# Designing a minibinder against a Saccharothrix Nudix hydrolase

The binder covered a surface of loops and neighbouring strands on a Nudix hydrolase domain-containing protein from Saccharothrix, a patch that mixed aromatic, acidic and basic side chains. Every structure and binding outcome here was computed, and none was measured in an assay.

Target sequence: MAGMSTQEDNDPQRFRWLAEGNARQARKRVSAKAVICDEDGRILLVNPTYKQYWDLPGGMAEVNESPIAAAVREVAEELGFTAQISGLLLVDWVAAHGPWDDLLVFIFDGGKVGEEDIRRMSVTDEELSEFAFFPLGAAEARLRPDMWLKLCRAVEAKRVGAVSYEEFRQSQTE

Starting binder, 69 residues: MNEFFQEQLERVRNGEDINDIMRALYNYLEEYGPDDEMDDLIQAVEDSGFPDSARRLRRMLEKFKRHGY

In silico complex, binder last:
């Protein structure tokens, strides 16, 4: 689709009229995370400084940011490392809960890293205390149960060359 | 400000590790959700001469309010 910014310069009234309509369109929140493995197939996890559980590297997408761009940006912000996204492994729809609207979680294949890449990684986000690589089985003890489920499905999707769509958390009536 | 938040403020003033204080506050937010008194606490932390701690607390609170993260 042609760039709307060019039309904005030529007809700002029409641009604003369309933008007002678009602003009323329902939206989804988006989170993007990456599965990054070492040469032994162990999975990179990050440890937040003030949270109970470890997590996959990644975070929330910003305005007009693609899920891949969000994953790459968040990994770079967290670890000073540019992830090489090679594919999508999982999309999970998370139902609204309490005051927070529903969310799409994207988990990407962030590929394999070698010793040189790992040596260049460092915790560059003050909200993380460390990172480490874990075999899949050891990740269970570190992740929230729902993130563990997502990770297991993402790993299986990678193994079989598929993409998994999930809705692990459904809406509650109460 | 309730007694729990007063306790956290005193921990900041006593120079305790901000990460431990943030962990206590994050656990509180997870259990009870956002609380207007968090803004009062953060302001008191800044007014007590700990602007870096206040900045970190604001970032944590803003993320929680937006994401539930």
């Amino acid at each position: 689709m042609a760039g709307m910014s060019t039309q904005e310069d030529n007809d700002p009234q029409r641009f604003r009229w369309l933008a007002e309509g678009n602003a009323r369109q329902a939206r989804k929140r988006v989170s993007a995370k990456a599965v990054i493995c070492d040469e032994d197939g162990r999975i990179l996890l990050v440890n937040p400084t003030y949270k109970q559980y470890w997590d996959l590297p990644g975070g929330m997408a910003e305005v007009n940011e693609s899920p891949i761009a969000a994953a790459v940006r968040e990994v770079a912000e967290e670890l000073g490392f540019t992830a090489q996204i090679s594919g999508l492994l999982l999309v999970d729809w998370v139902a609204a809960h309490g005051p927070w609207d529903d969310l799409l979680v994207f988990i990407f294949d962030g590929g394999k890293v070698g010793e040189e890449d790992i040596r260049r990684m460092s915790v560059t986000d003050e909200e993380l205390s460390e990172f480490a690589f874990f075999p899949l089985g050891a990740a269970e003890a570190r992740l929230r149960p729902d993130m563990w489920l997502k990770l297991c499905r993402a790993v299986e999707a990678k193994r079989v060359g598929a993409v998994s769509y999930e809705e692990f958390r459904q809406s509650q009536t109460e | 400000m309730n007694e729990f938040f007063q306790e956290q403020l005193e921990r900041v003033r006593n120079g305790e590790d901000i990460n431990d204080i943030m962990r206590a506050l994050y656990n509180y937010l997870e259990e009870y959700g956002p609380d207007d008194e968090m803004d009062d606490l953060i302001q008191a932390v800044e007014d007590s001469g700990f602007p870096d701690s206040a900045r970190r607390l604001r970032r944590m609170l803003e993320k929680f309010k937006r994401h539930g993260y």

In the starting model, binder helix 2 lay against the target loop carrying T49, Y50 and K51. Helix 4 ran from the target's acidic E126 and E127 toward its W100 and R29, and ended in a short tail. Each candidate was made from the best design so far, called the baseline, and compared with it.

## Helix 2 and the target's Y50 loop

Candidate 1 was N19F+R23I+R59N+G68Y. Binder N19 had rested on target T49, while R23 hydrogen-bonded to the T49 backbone and lay against Y50. R59 had formed a salt bridge with target E127, and G68 had grazed target W100. Compared with the baseline, these mutations produced far looser predicted binding. The binder could not be placed reliably. Losing both a hydrogen bond and a charge pair may have contributed, but no single mutation could be blamed.

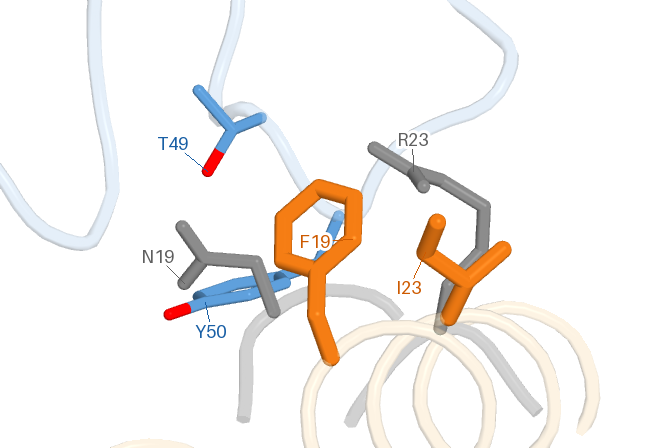
R23I and N19F beside target T49 and Y50, with old side chains in gray, new ones in orange and target residues in blue. Here and below, any dashes link polar atoms that lie close in one sampled model; the text counts only contacts that most of the models share.

Candidate 2 was R23K+G33Y+Q43A+G68D. Binder R23 had engaged target T49 and Y50, G68 had brushed W100, and neither G33 nor Q43 had a steady partner. The predicted effect on affinity was beneficial, and this became the baseline. In a shifted pose, K23 lay along target T49, Y50 and K51, and Y33 met target W100. D68 touched target M60 and bonded through its backbone to K51, while A43 stayed out of contact. An aromatic ring against tryptophan plausibly added useful buried surface, though its share was not isolated.

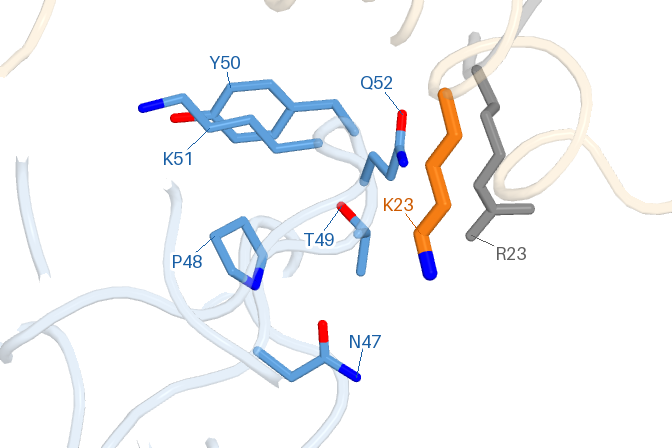
R23K beside the target stretch from N47 to Q52.

Candidate 3 was K23E+R66Q. Binder K23 had spanned target T49 to K51, and the R66 backbone had bonded to target R29. The pair yielded a looser binder in the prediction. Q66 kept the backbone bond, but E23 reached only target Y50, and binder M22, K63 and F64 lost their packing on target T49, Y50 and W100, respectively. The shorter, acidic glutamate probably covered the loop less well than lysine.

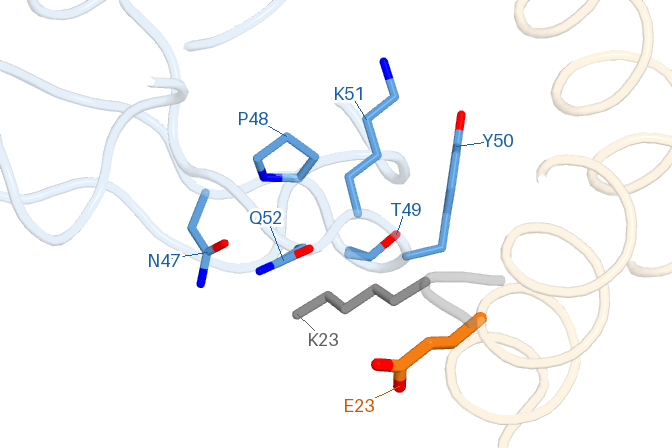
K23E with target T49, Y50, K51 and their neighbours.

## The tail and the helices around it

Candidate 4 was K63L+D68N+Y69M. Binder K63 had touched target Y50 and paired with E127, and D68 had contacted target K51 and M60. Y69 had leaned on target V94 and L103, with backbone bonds to S31 and K33. Against the baseline, the set produced about equivalent computed binding and was not kept. L63 still touched target Y50 and E127, N68 moved to W100, and M69 retained only L103. The salt bridge at position 63 therefore looked dispensable, although gains and losses could have cancelled.

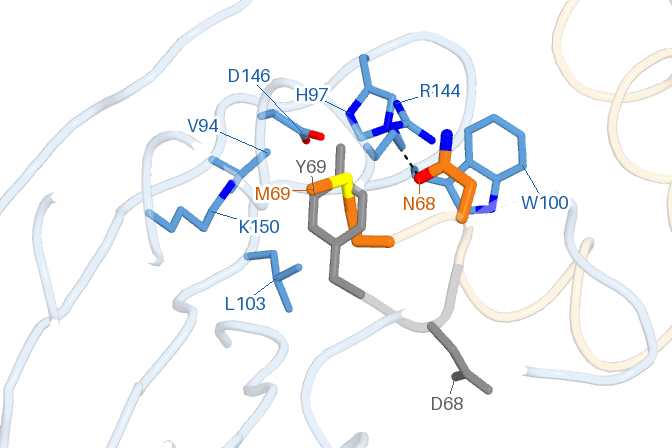
Y69M and D68N near target V94, H97, W100 and L103.

Candidate 5, N19A+E30T, replaced the asparagine on target T49 and a glutamate paired with target R144. The expected effect on affinity was detrimental. A19 only skimmed target T49 and Y50, and T30 had no lasting contact. Binder M22, K23 and K63 also lost some of their hold on the Y50 loop. Either the reduced loop coverage or the missing salt bridge could have been responsible.

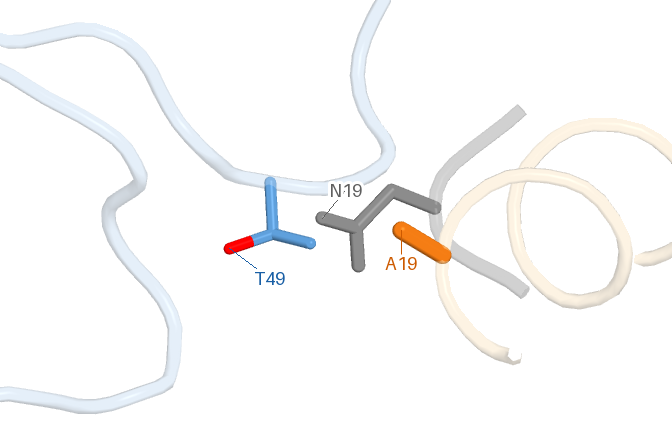
N19A next to target T49.

Candidate 6 was M22K+Y69F. Binder M22 had covered target T49 and Y50, while Y69 had contacted target S31, K33, V94 and L103. These mutations were predicted to yield a looser binder. K22 kept its neighbours and added a hydrogen bond to target T49. F69 settled on target V94 and H97 without the old backbone bonds, and D68 lost its bond to target K51. The cost may have come from partly burying a charge or from loosening the tail.

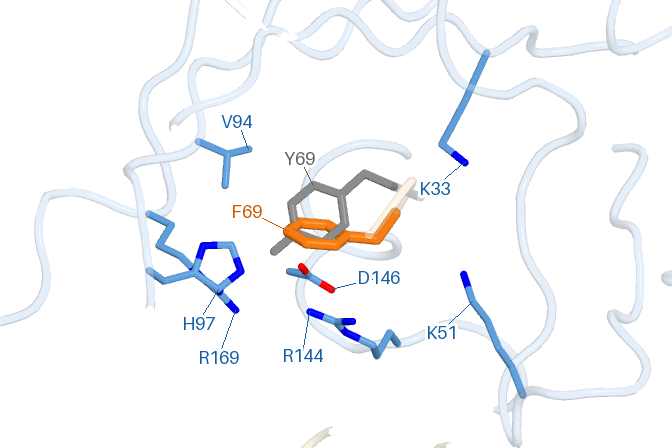
Y69F among target residues including K33, K51, V94 and H97.

Candidate 7 was E3D+N19D+K23N. Binder E3 had no steady target contact, N19 had sat on target T49, and K23 had stretched from T49 to K51. Relative to the baseline, the three produced looser modelled binding. D3 remained uninvolved and D19 stayed on T49, while N23 touched only Y50 and bonded to its backbone. Binder M22, K63 and F64 lost the same contacts as in candidate 3, suggesting that reach at position 23 mattered more than an added hydrogen bond.

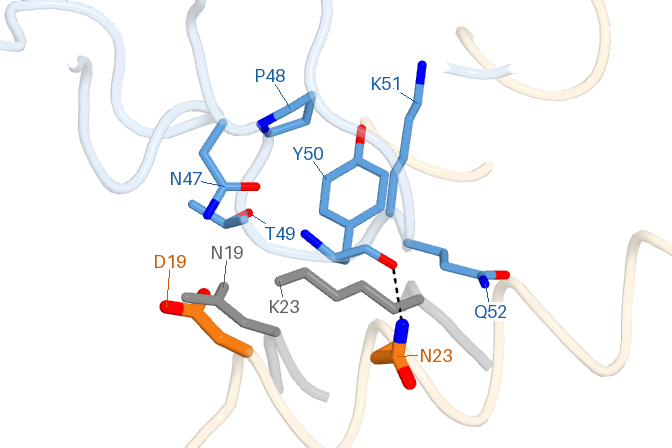
K23N and N19D along target N47 to Q52.

Candidate 8 was M22K+H67G+Y69F. Alongside the mutations of candidate 6, it removed a histidine that had bonded to target R29 and H97 and rested against H97 and W100. The computed effect on affinity was detrimental. K22 again bonded to target T49, G67 made only glancing contact with R29 and W100, and F69 swung over to Y50 and K51. Binder R59 gained a salt bridge with target E126. As before, the charge at position 22 and the displaced tail were both plausible causes.

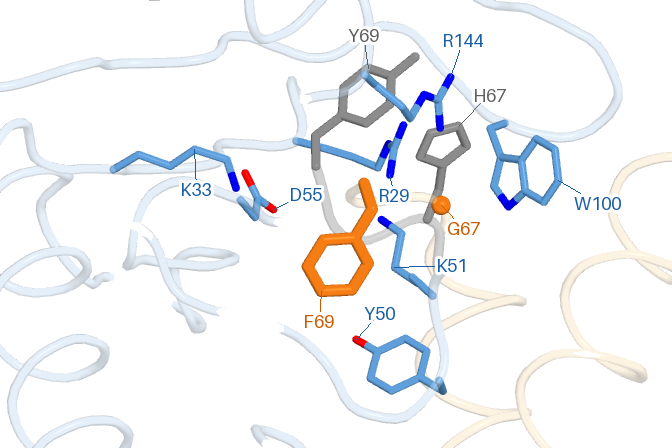
Y69F and H67G with target residues including R29, Y50, K51 and W100.

## Packing around target Y50 and W100

Candidate 9 was Y26F+M60E+F64H. Binder Y26 had lain against target Y50 and K51, binder M60 against Y50, and F64 against W100. Together the mutations yielded a far looser predicted binder, with no dependable pose. Putting charged or polar groups against two aromatic rings probably disrupted hydrophobic packing, and the effect of the lost Y26 hydroxyl could not be separated.

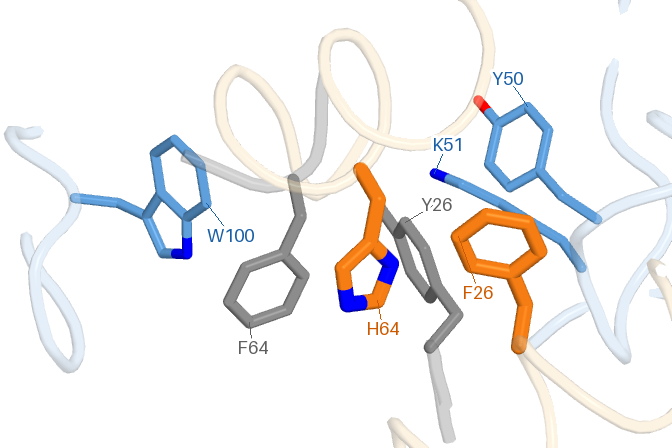
Y26F and F64H with target Y50, K51 and W100.

Candidate 10 was Y26M+Y33N+R66F. The two binder tyrosines had covered the target's Y50 loop and W100, respectively, and the R66 backbone had bonded to target R29. Compared with the baseline, still candidate 2, this produced much looser predicted binding. The pose was too uncertain to read contacts from. Removing a ring from both aromatic patches was a likely cause, though F66 may also have contributed.

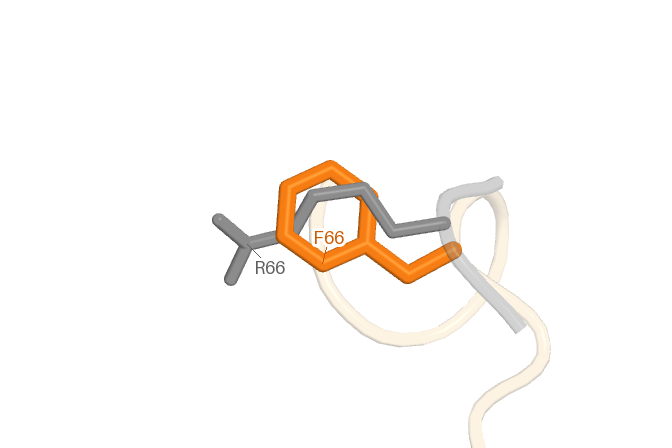
R66F, with no target residue near enough to be drawn.

## Helix 4, the tail and their neighbours

Candidate 11 was K63V+H67G+Y69F. Binder K63 had contacted target Y50 and E127, H67 had engaged R29, H97 and W100, and Y69 had sat on the target's strands. The predicted effect on affinity was beneficial, and all three were carried forward. V63 stayed on target Y50, and G67 kept the backbone bond to R29. F69 nestled against target H97, W100 and R144, with a backbone bond to H97. D68 traded its bond to target K51 for a hydrogen bond to S31 and a salt bridge with K33.

Glycine may have let the tail adopt this arrangement. However, H67G+Y69F had also appeared in candidate 8, so its value apparently depended on what occupied positions 22 and 63.

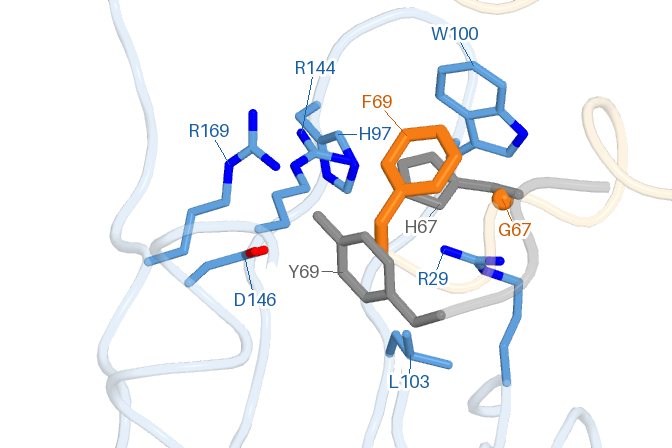
Y69F and H67G near target R29, H97, W100 and R144.

Candidate 12 was N19S+K23N+F64V+F69Y. Binder N19 had touched target T49, and K23 had reached from T49 to Q52. F64 had rested on target W100, and F69 on H97, W100 and R144. Applied to the new baseline, these yielded a far looser binder in the model, and no pose could be trusted. Shortening three interface side chains probably thinned the packing on both loops. Tyrosine had been tolerated at position 69 earlier, though in a different tail arrangement.

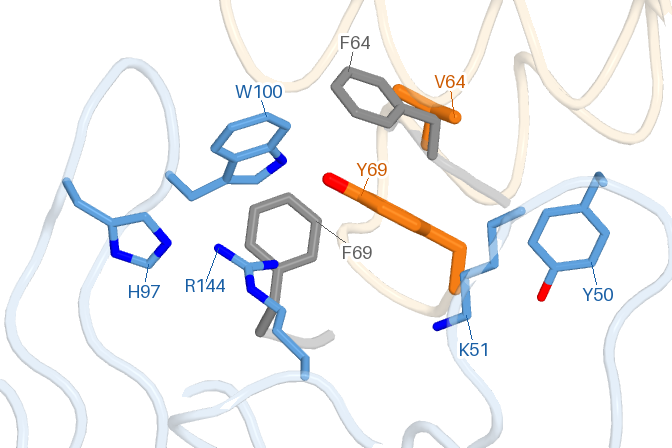
F69Y and F64V laid onto the earlier design's pose, with target Y50, K51, H97, W100 and R144.

Candidate 13 was K23Q+Y33E+F64L+K65G. Binder K23 had lined the target's Y50 loop, and Y33 had covered target G98, P99 and W100. F64 had also touched W100, to which the K65 backbone bonded. Against the baseline, the set produced far looser computed binding. Q23 bonded to the backbones of target T49 and K51, and L64 stayed on W100. However, E33 lost steady contact, G65 scarcely reached W100, and F69 moved its backbone bond from target H97 to K150. New salt bridges to target E126 and E127 apparently could not make up for weaker coverage of the W100 loop.

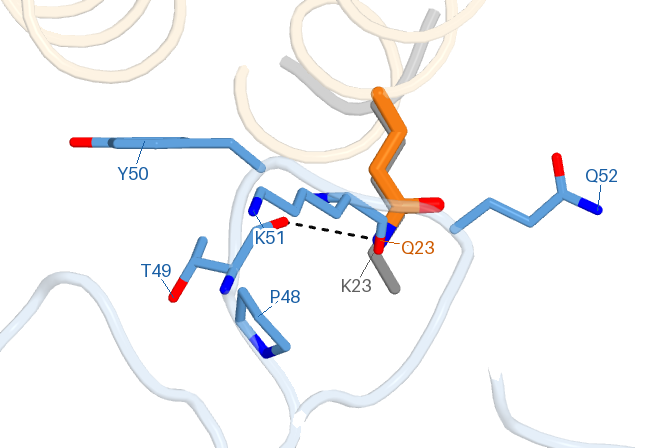
K23Q beside target P48 to Q52.

Candidate 14 was V63L+R66K. Binder V63 had touched only target Y50, and R66 had bonded through its backbone to target R29. The expected effect on affinity was beneficial, making this the baseline. L63 reached both target Y50 and E127, and K66 preserved the backbone bond. Binder R59 lost its packing on E127 but kept the salt bridge. Leucine's extra reach offered a reasonable explanation, although neither mutation was tested alone.

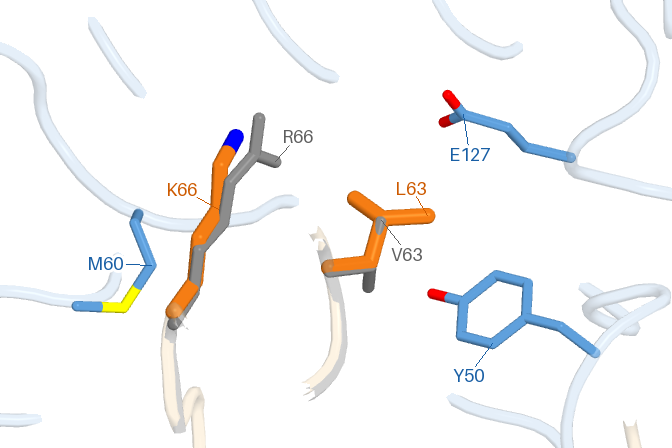
R66K and V63L with target Y50, M60 and E127.

Candidate 15 was N19D+G67H+D68G. Binder N19 had lain on target T49, G67 had bonded to R29, and D68 had engaged target S31, K33 and M60. The combination was predicted to yield a far looser binder. D19 stayed on T49, H67 met target M60, and G68 merely grazed W100. Binder F64 gained a backbone bond to W100, but F69 lost both its packing there and its bond to target H97. Removing the aspartate and the flexible glycine before it probably unseated the tail.

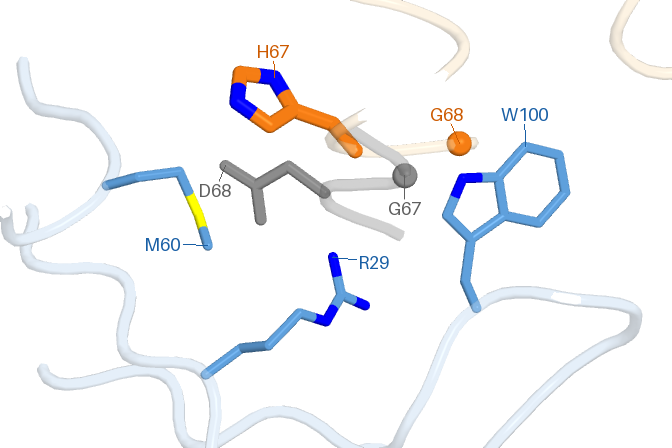
D68G and G67H near target R29, M60 and W100, with the old binder laid onto the new pose.

## The whole interface

Candidate 14 was the best design overall, with far better predicted binding than the start. It carried R23K+G33Y+Q43A+K63L+R66K+H67G+G68D+Y69F, and its interface was modelled with confidence.

Final binder: MNEFFQEQLERVRNGEDINDIMKALYNYLEEYYPDDEMDDLIAAVEDSGFPDSARRLRRMLELFKKGDF

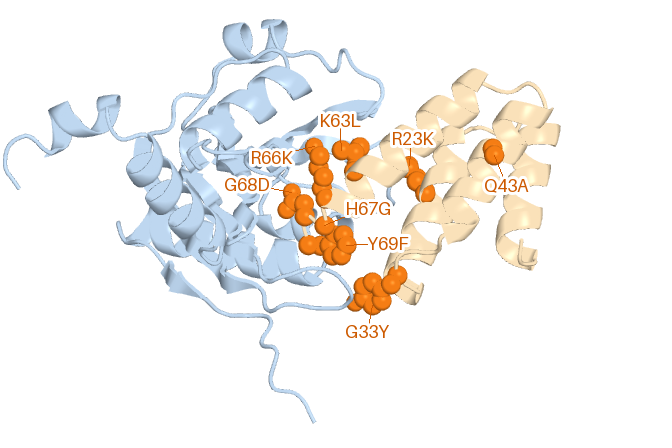
The final complex, with the target in pale blue, the binder in pale orange and side chains that differ from the start as orange spheres.

Because mutations always came in groups, the preferences at single positions remained inferences. The predictions favored broad coverage of the target's two aromatic loops. At the Y50 loop, that meant binder N19, a long lysine at 23, aromatic Y26 and hydrophobic side chains at 22, 60 and 63. At the W100 loop, it meant aromatic rings at binder positions 33, 64 and 69.

Around that packing, the favored design matched charges: binder R55 and R56 with target E126, R59 with target E127, E30 with target R144, and D68 with target K33. Binder positions 65 to 67 bonded to target W100 and R29 through their backbones, with lysine at 65 and 66 and glycine at 67. The predictions went against combinations that shortened residue 23, replaced N19, put a charge at binder position 22 or 60, removed the D68 side chain, or stripped the rings at 33 and 64 away from target W100.